Biochemist: Which surface does this antibody Fv cover?

Structural biologist: A helical face of a four helix bundle protein from Arcticibacter tournemirensis, with exposed hydrophobic side chains among charged ones. All structures and binding effects here are computed, not measured.

Biochemist: The target is: MKAVSPTIEKNVVASKSVLFALKIMRLYEQLCSKGTDRLLATHLLQSGTSIGTLVREAELTESKPEFLDLINMALKDAQTAARCLLLLKEGDYIHSLEYDKLNADCDEITTLLTEIIDQLQ

The starting Fv is: VH: EVKLVESGGGLVQPGGSLKLSCATSGFTSSRSGLYWVRQNSEKRLEWVAFILPALGYIFYADIVKGRFTISRDNAKNTLYLQMSRLKSEDTAMYYCTREEFDIDEFLDVIRPRDDWGQGTLVTVSA VL: DIQMTQTTSSLSASLGDRVTISCRASQDISNELNWYQQKPDGTVKLLIFYASNLQSGVPSRFSGSGSGTDYSLTISNLEQEDIATYFCQQGYSFPQTFGGGTKLEIL

In silico complex, binder last:
Amino acid sequence: MKAVSPTIEKNVVASKSVLFALKIMRLYEQLCSKGTDRLLATHLLQSGTSIGTLVREAELTESKPEFLDLINMALKDAQTAARCLLLLKEGDYIHSLEYDKLNADCDEITTLLTEIIDQLQ
Amino acid sequence: EVKLVESGGGLVQPGGSLKLSCATSGFTSSRSGLYWVRQNSEKRLEWVAFILPALGYIFYADIVKGRFTISRDNAKNTLYLQMSRLKSEDTAMYYCTREEFDIDEFLDVIRPRDDWGQGTLVTVSA
Amino acid sequence: DIQMTQTTSSLSASLGDRVTISCRASQDISNELNWYQQKPDGTVKLLIFYASNLQSGVPSRFSGSGSGTDYSLTISNLEQEDIATYFCQQGYSFPQTFGGGTKLEIL
């Protein structure tokens, strides 16, 4: 039963995280073609694509504690992705306006996840 | 060269079922966002369903949830839309589309790319 | 779902004219607004993304503006090839809904 997930049914965080994941996958491919720091690019890829996976997993769970655990894990990954984006910008691997757009997307996801957690605590 | 070719449309009675196909080539469709979009006789466009196969993401518009199923066959590079319990309001031209993003460093912008097939007509009529 | 409204469904203009097509979203969509052109043969082409960015290969006589909930597409110096229906679409969240379209005819 999904009694604890009706607010996420609007799918805003789910759809935003999928679109973010697609952008991160394309950025990762571009970074690899330019010989960028592979570890940093891989950390970005893993954290940036796992947000949507965890949100989807949370939508399928029937327990409120498990739902909150998955949403908190998604929040941690959003924060990790934001950190990776900042490090890429500081290393001049991506331009400031590209960073600004991706970081804004990531900040919005972070805000939505935090709101979900606050509503259920 | 990116290609998206829809097929499987036709005439069906209300309550019936139909399976649409979209053959894809020229890109890695398992790593792309893929949509079904439809256009009715009044020319209104409706987003129907989305899949990102590599990450297992699937979304449906509310008006088709529970009736339509989007899927992809990796071996055939083919996107499907299984439609059931069809209604007259499902009458439309159904397009297979791709949403993708390019990182354009010279313009400092994240540019969407999209590609549309030619469409396949579904008519639901008694 | 986010509703997209194009109040004008049909518009007539002359070659060389400047026209503006409006689009309103039911909530703030953070400039994630696309404009599409559909030619009479059914061909669909992206013109504008993120409210104001011109897609590659689109003539500069097309421009987009707006923010928040209110957006516009402007076509300057109309040409015969601009006969089409113009749709806005929000890219903010799924479903990525479309406006009802504005059909442009040249007299």
């Amino acid at each position: 039963m999904k009694a604890v997930s009706p607010t996420i049914e609007k799918n805003v965080v789910a759809s935003k995280s999928v679109l973010f994941a697609l952008k991160i996958m394309r950025l990762y491919e571009q970074l690899c073609s330019k010989g960028t720091d592979r570890l940093l690019a891989t950390h970005l890829l893993q954290s940036g694509t796992s947000i949507g996976t965890l949100v989807r997993e949370a939508e399928l769970t029937e327990s409120k504690p498990e739902f909150l655990d998955l949403i908190n894990m998604a929040l941690k990954d959003a924060q990790t992705a934001a950190r990776c984006l900042l490090l890429l910008k500081e290393g001049d691997y991506i331009h400031s306006l590209e960073y600004d757009k991706l970081n804004a997307d990531c900040d919005e996801i972070t805000t939505l996840l935090t709101e979900i957690i606050d509503q259920l605590q | 060269e990116v290609k998206l070719v829809e097929s499987g449309g036709g005439l069906v009675q209300p309550g019936g079922s139909l399976k649409l196909s979209c053959a894809t080539s020229g890109f890695t469709s398992s790593r792309s966002g893929l949509y079904w979009v439809r256009q009715n006789s009044e020319k209104r466009l409706e987003w129907v369903a989305f899949i990102l196969p590599a990450l297992g993401y699937i979304f449906y518009a509310d008006i088709v949830k529970g009736r339509f199923t989007i899927s992809r066959d990796n071996a055939k590079n083919t996107l499907y839309l299984q439609m059931s319990r069809l209604k007259s309001e499902d009458t439309a031209m159904y397009y297979c589309t791709r949403e993708e993003f390019d990182i354009d460093e010279f313009l400092d912008v994240i540019r969407p790319r999209d590609d549309w097939g030619q469409g396949t007509l579904v008519t639901v009529s008694a | 779902d986010i509703q997209m409204t194009q109040t004008t469904s049909s518009l007539s203009a002359s070659l060389g004219d400047r026209v503006t097509i409006s689009c309103r979203a039911s909530q703030d969509i953070s400039n994630e607004l696309n404009w599409y052109q559909q030619k009479p043969d059914g061909t669909v082409k992206l013109l504008i993304f993120y409210a104001s960015n011109l897609q590659s290969g689109v003539p500069s006589r097309f421009s987009g503006s707006g923010s928040g909930t209110d957006y516009s597409l402007t076509i300057s110096n109309l040409e015969q090839e601009d006969i089409a229906t113009y749709f806005c679409q929000q890219g903010y969240s799924f479903p990525q809904t479309f406006g009802g379209g504005t059909k442009l005819e040249i007299l």

H: and L: mark its heavy and light chains, each numbered sequentially; unprefixed residues are the target's.

Round one is L:Y50I, in CDR-L2, where the tyrosine rests against Lys101. How does it compare with the parent, our best design so far?

Structural biologist: It is predicted to bind worse. Isoleucine makes no steady contact, probably lacking the ring's reach, and L:Phe94 loses Val18 and Leu19. The parent stays.

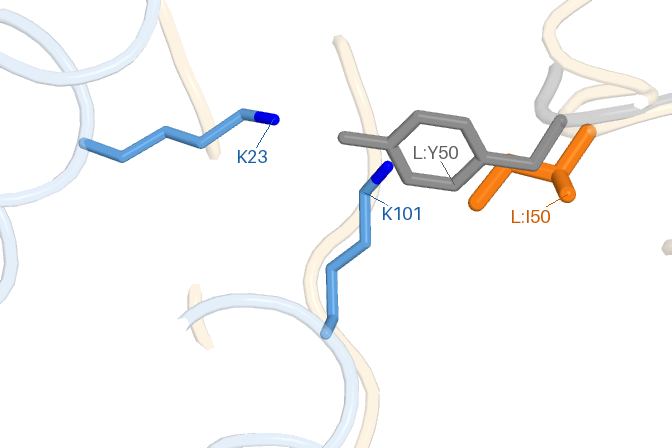
L:Y50I near Lys23 and Lys101, with the old side chain gray, the new one orange and target residues blue. Each close-up shows one of several predicted models, with close polar atoms joined by dashes; a bond that most other predictions lack is treated as absent in the text.

Biochemist: The CDR-L3 glycine L:Gly91 just grazes Leu19. True or false: L:G91Y weakens binding.

Structural biologist: True, and severely, in the prediction. No reliable pose emerges, so I can only suspect that the ring is too bulky here.

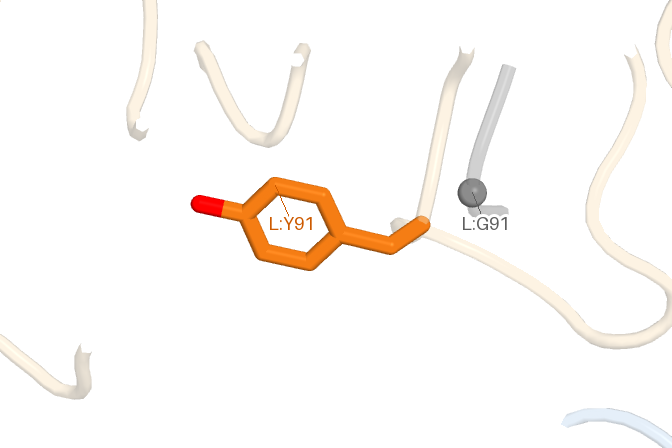
L:G91Y, with no target residue close enough to draw.

Biochemist: H:Leu52, in CDR-H2, packs against Leu22. What is the expected effect of H:L52I?

Structural biologist: It should diminish binding. Isoleucine keeps Leu22, but its earlier branching may nudge the fit: despite gains elsewhere, H:Phe59 leaves Ala14 and L:Glu32 loses its salt bridge to Lys16.

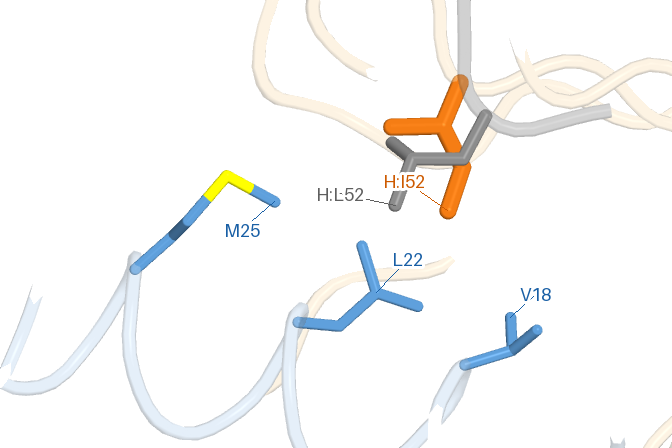
H:L52I beside Val18, Leu22 and Met25.

Biochemist: Nearby, H:Tyr57 lies against Val18, Gly52 and Thr53 and hydrogen-bonds to the backbone of Thr49 and Thr53. Should H:Y57D be kept?

Structural biologist: No; predicted binding collapses, leaving no trustworthy pose. A short, charged aspartate presumably cannot replace a ring that covers nonpolar surface while reaching the backbone.

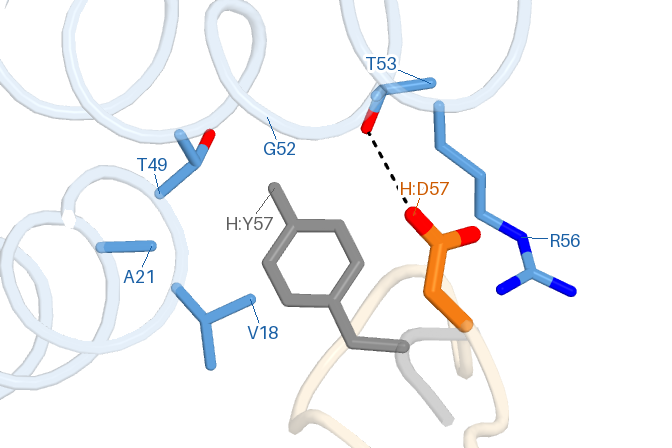
H:Y57D with Val18, Thr49, Gly52 and Thr53.

Biochemist: Round five combines H:R31Y, H:F101Y and L:Q96H. The CDR-H1 arginine touches Met25 and pairs with Glu29, the CDR-H3 phenylalanine contacts Leu22 and Lys23, and the CDR-L3 glutamine brushes Leu19. How does this compare?

Structural biologist: It is predicted to bind better, and becomes the parent. H:Tyr31 gives up the salt bridge and only skims the target, H:Tyr101 keeps both contacts, and L:His96 hydrogen-bonds to Ser15. H:Leu52 also gains Met25, and H:Phe59 gains Asn11. The new bond may help, but no mutation can be credited alone.

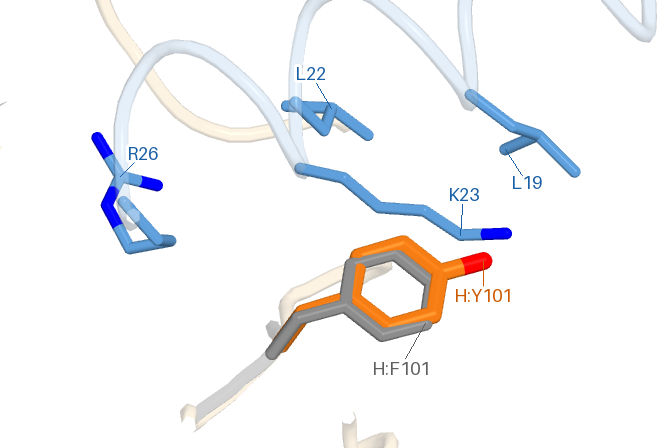
H:F101Y among Leu19, Leu22, Lys23 and Arg26.

Biochemist: Now H:L55M, H:Y101I and L:F94N. The leucine touches Thr49, the tyrosine Leu22 and Lys23, and the phenylalanine Ala14 and Ser15, with its backbone bonded to Asn11. True or false: these weaken binding.

Structural biologist: True; the predicted loss is large, with no dependable pose. Removing two interface rings at once is a plausible cause, though the methionine could contribute.

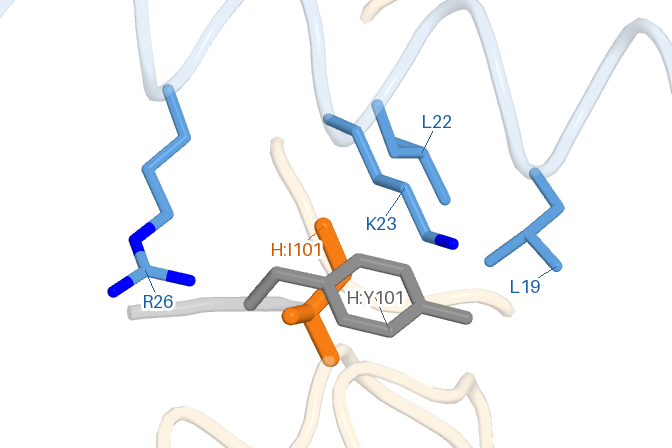
H:Y101I with Leu19, Leu22, Lys23 and Arg26.

Biochemist: H:Glu100, in CDR-H3, lies along Arg26 and forms a salt bridge with it. What do you expect from H:E100G?

Structural biologist: Sharply diminished binding, by prediction. Glycine holds no steady contact, and neighboring H:Glu99 loses Leu19. Erasing the charge pair probably matters, and glycine may also loosen the loop.

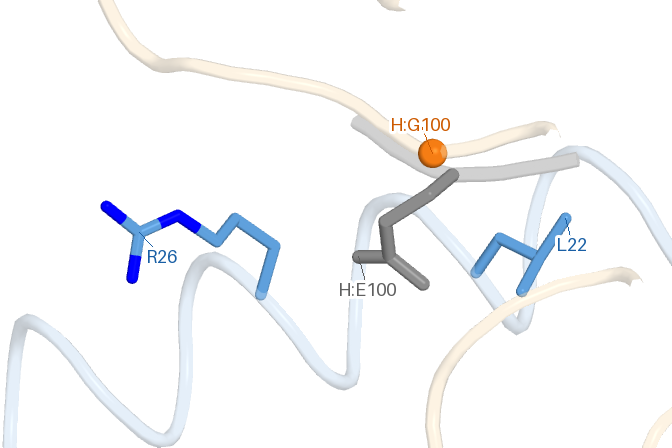
H:E100G near Leu22 and Arg26.

Biochemist: Further along that loop, H:Ile110 sits against Lys23 and Leu102. Is H:I110Y worth adopting?

Structural biologist: It is optional; predicted binding seems unaffected, so the parent stands. Tyrosine adds Lys101 and H:Asp102 pairs with Arg26, but H:Glu105 loses its salt bridge to Lys34. Gains and losses may cancel.

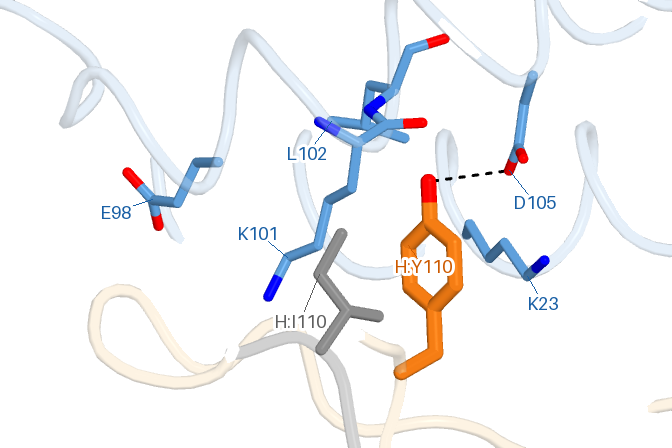
H:I110Y among Lys23, Lys101 and Leu102.

Biochemist: Back to H:Tyr101, on Leu22 and Lys23. How does H:Y101W compare with the parent?

Structural biologist: It binds worse in the model. Tryptophan adds Leu19, but H:Glu99 loses that same residue, and contacts with Asn11 and Gln30 disappear. The larger ring may displace its neighbors.

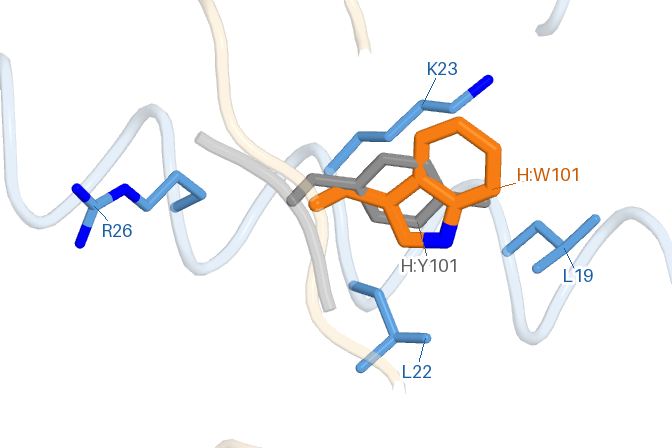
H:Y101W beside Leu19, Leu22 and Lys23.

Biochemist: In this parent, the backbone of L:Gly91 hydrogen-bonds to Ser15. True or false: L:G91I weakens binding.

Structural biologist: False; predicted binding strengthens, and this is the new parent. Isoleucine keeps that bond and packs against Leu19. L:His96 also reaches Leu19, L:Phe94 regains Val18, and H:Tyr101 makes a backbone hydrogen bond with Arg26. There seems to be room for a compact hydrophobic group, although tyrosine fares badly here in the starting design.

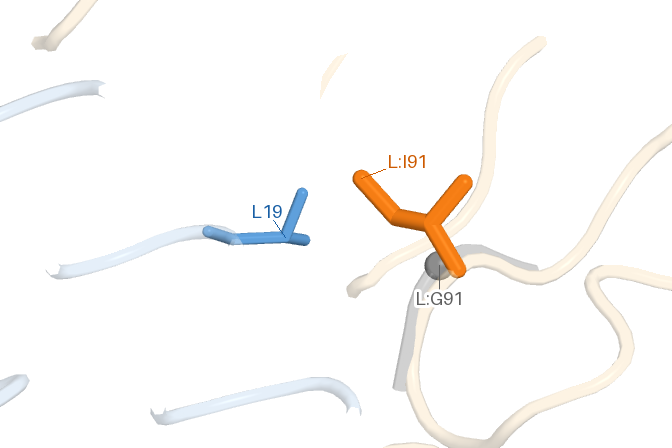
L:G91I next to Leu19.

Biochemist: Next come H:E99Q, L:F94N and L:H96V. The glutamate lies against Leu19 and Leu22; the phenylalanine covers Ala14, Ser15 and Val18; the histidine bonds to Ser15 and touches Leu19. What is the expected effect?

Structural biologist: Diminished binding, so the parent stays. Glutamine only grazes Leu22, asparagine keeps Ser15 and the backbone bond to Asn11, and valine finds no steady partner. The H:Glu100 salt bridge goes too. Thinner packing could explain the loss, but the three effects cannot be separated.

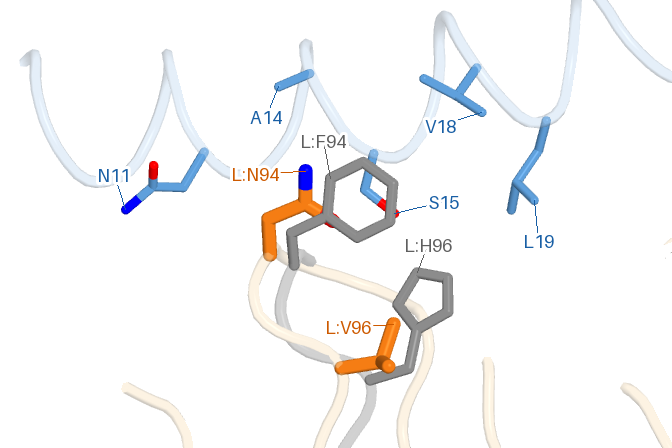
L:F94N and L:H96V with Asn11, Ala14, Ser15, Val18 and Leu19.

Biochemist: L:Glu32, in CDR-L1, pairs with Lys16 but sits near the like-charged Glu108. Should L:E32Y go forward?

Structural biologist: Optional; modelled binding barely shifts, and the glutamate stays. Tyrosine hydrogen-bonds to both residues and touches Leu19, which L:His96 loses. Relieving the repulsion may simply offset giving up the salt bridge.

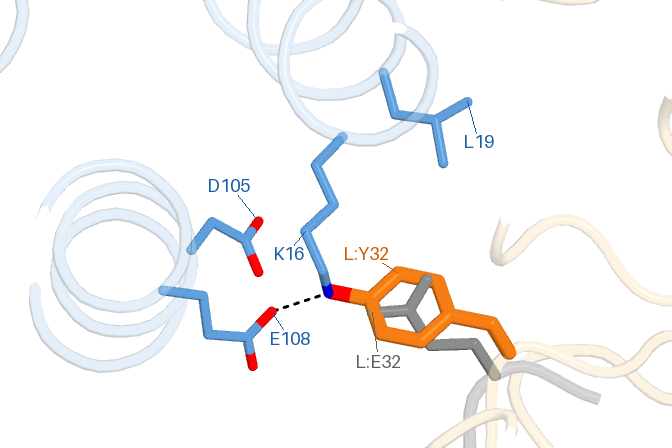
L:E32Y near Lys16, Leu19 and Glu108.

Biochemist: Take H:Y31R, H:I103L and L:F94S. The tyrosine now rests on Met25, the CDR-H3 isoleucine on Leu27 and Glu98, and the phenylalanine on Ala14, Ser15 and Val18. How does that compare?

Structural biologist: It is predicted to bind worse than the parent. Arginine keeps Met25 and recovers Glu29, while leucine keeps Leu27 and trades Glu98 for Arg26 and Gln30. Serine retains only the backbone bond to Asn11. I suspect the missing ring at L:94, though it is never changed alone.

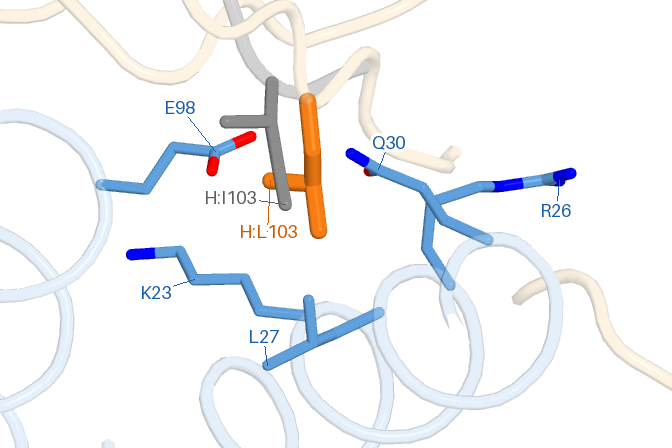
H:I103L among Arg26, Leu27, Gln30 and Glu98.

Biochemist: Consider H:Y31R with H:G56N and L:H96R. The tyrosine touches Met25, the CDR-H2 glycine's backbone bonds to Arg56, and the histidine contacts Ser15 and Leu19. True or false: binding weakens.

Structural biologist: True, in the prediction. H:Arg31 again pairs with Glu29, but asparagine loses the bond to Arg56, and L:Arg96 holds Ser15 without Leu19. Those losses may outweigh the salt bridge.

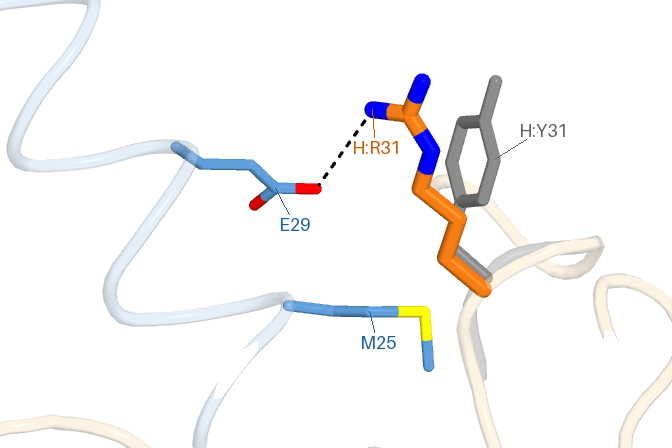
H:Y31R beside Met25 and Glu29.

Biochemist: Which design is best overall?

Structural biologist: The round-ten parent, carrying H:R31Y, H:F101Y, L:Q96H and L:G91I. It is predicted to bind far better than the start, with a confidently modelled interface.

Its sequence is: VH: EVKLVESGGGLVQPGGSLKLSCATSGFTSSYSGLYWVRQNSEKRLEWVAFILPALGYIFYADIVKGRFTISRDNAKNTLYLQMSRLKSEDTAMYYCTREEYDIDEFLDVIRPRDDWGQGTLVTVSA VL: DIQMTQTTSSLSASLGDRVTISCRASQDISNELNWYQQKPDGTVKLLIFYASNLQSGVPSRFSGSGSGTDYSLTISNLEQEDIATYFCQQIYSFPHTFGGGTKLEIL

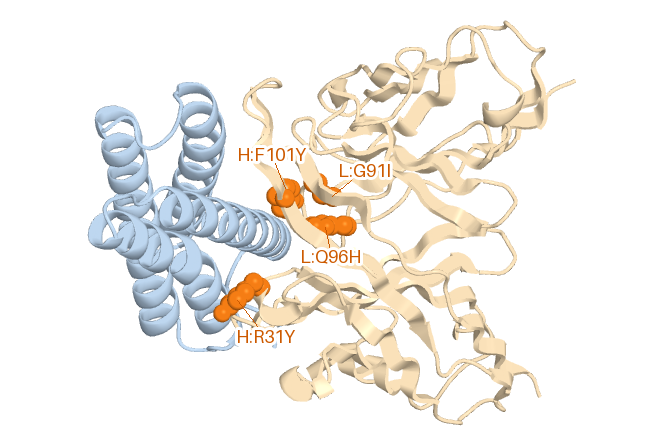
The final complex, with the target pale blue, the binder pale orange and side chains that differ from the start as orange spheres.

Biochemist: So what does this target want from a binder?

Structural biologist: The predictions favor well-fitted cover over Val18, Leu19 and Leu22: isoleucine at L:91, leucine at H:52, and tyrosine rather than tryptophan at H:101. They favor keeping H:Tyr57 against Val18 and Gly52, an acid at H:100 facing Arg26, and L:Tyr50. L:Phe94 and L:His96 around Ser15 also look useful, though that evidence comes from combined mutations. H:110 and L:32 accept tyrosine without a predicted gain. Avoid tyrosine at L:91, aspartate at H:57 and glycine at H:100, and do not assume that a bigger ring or an extra salt bridge improves the fit.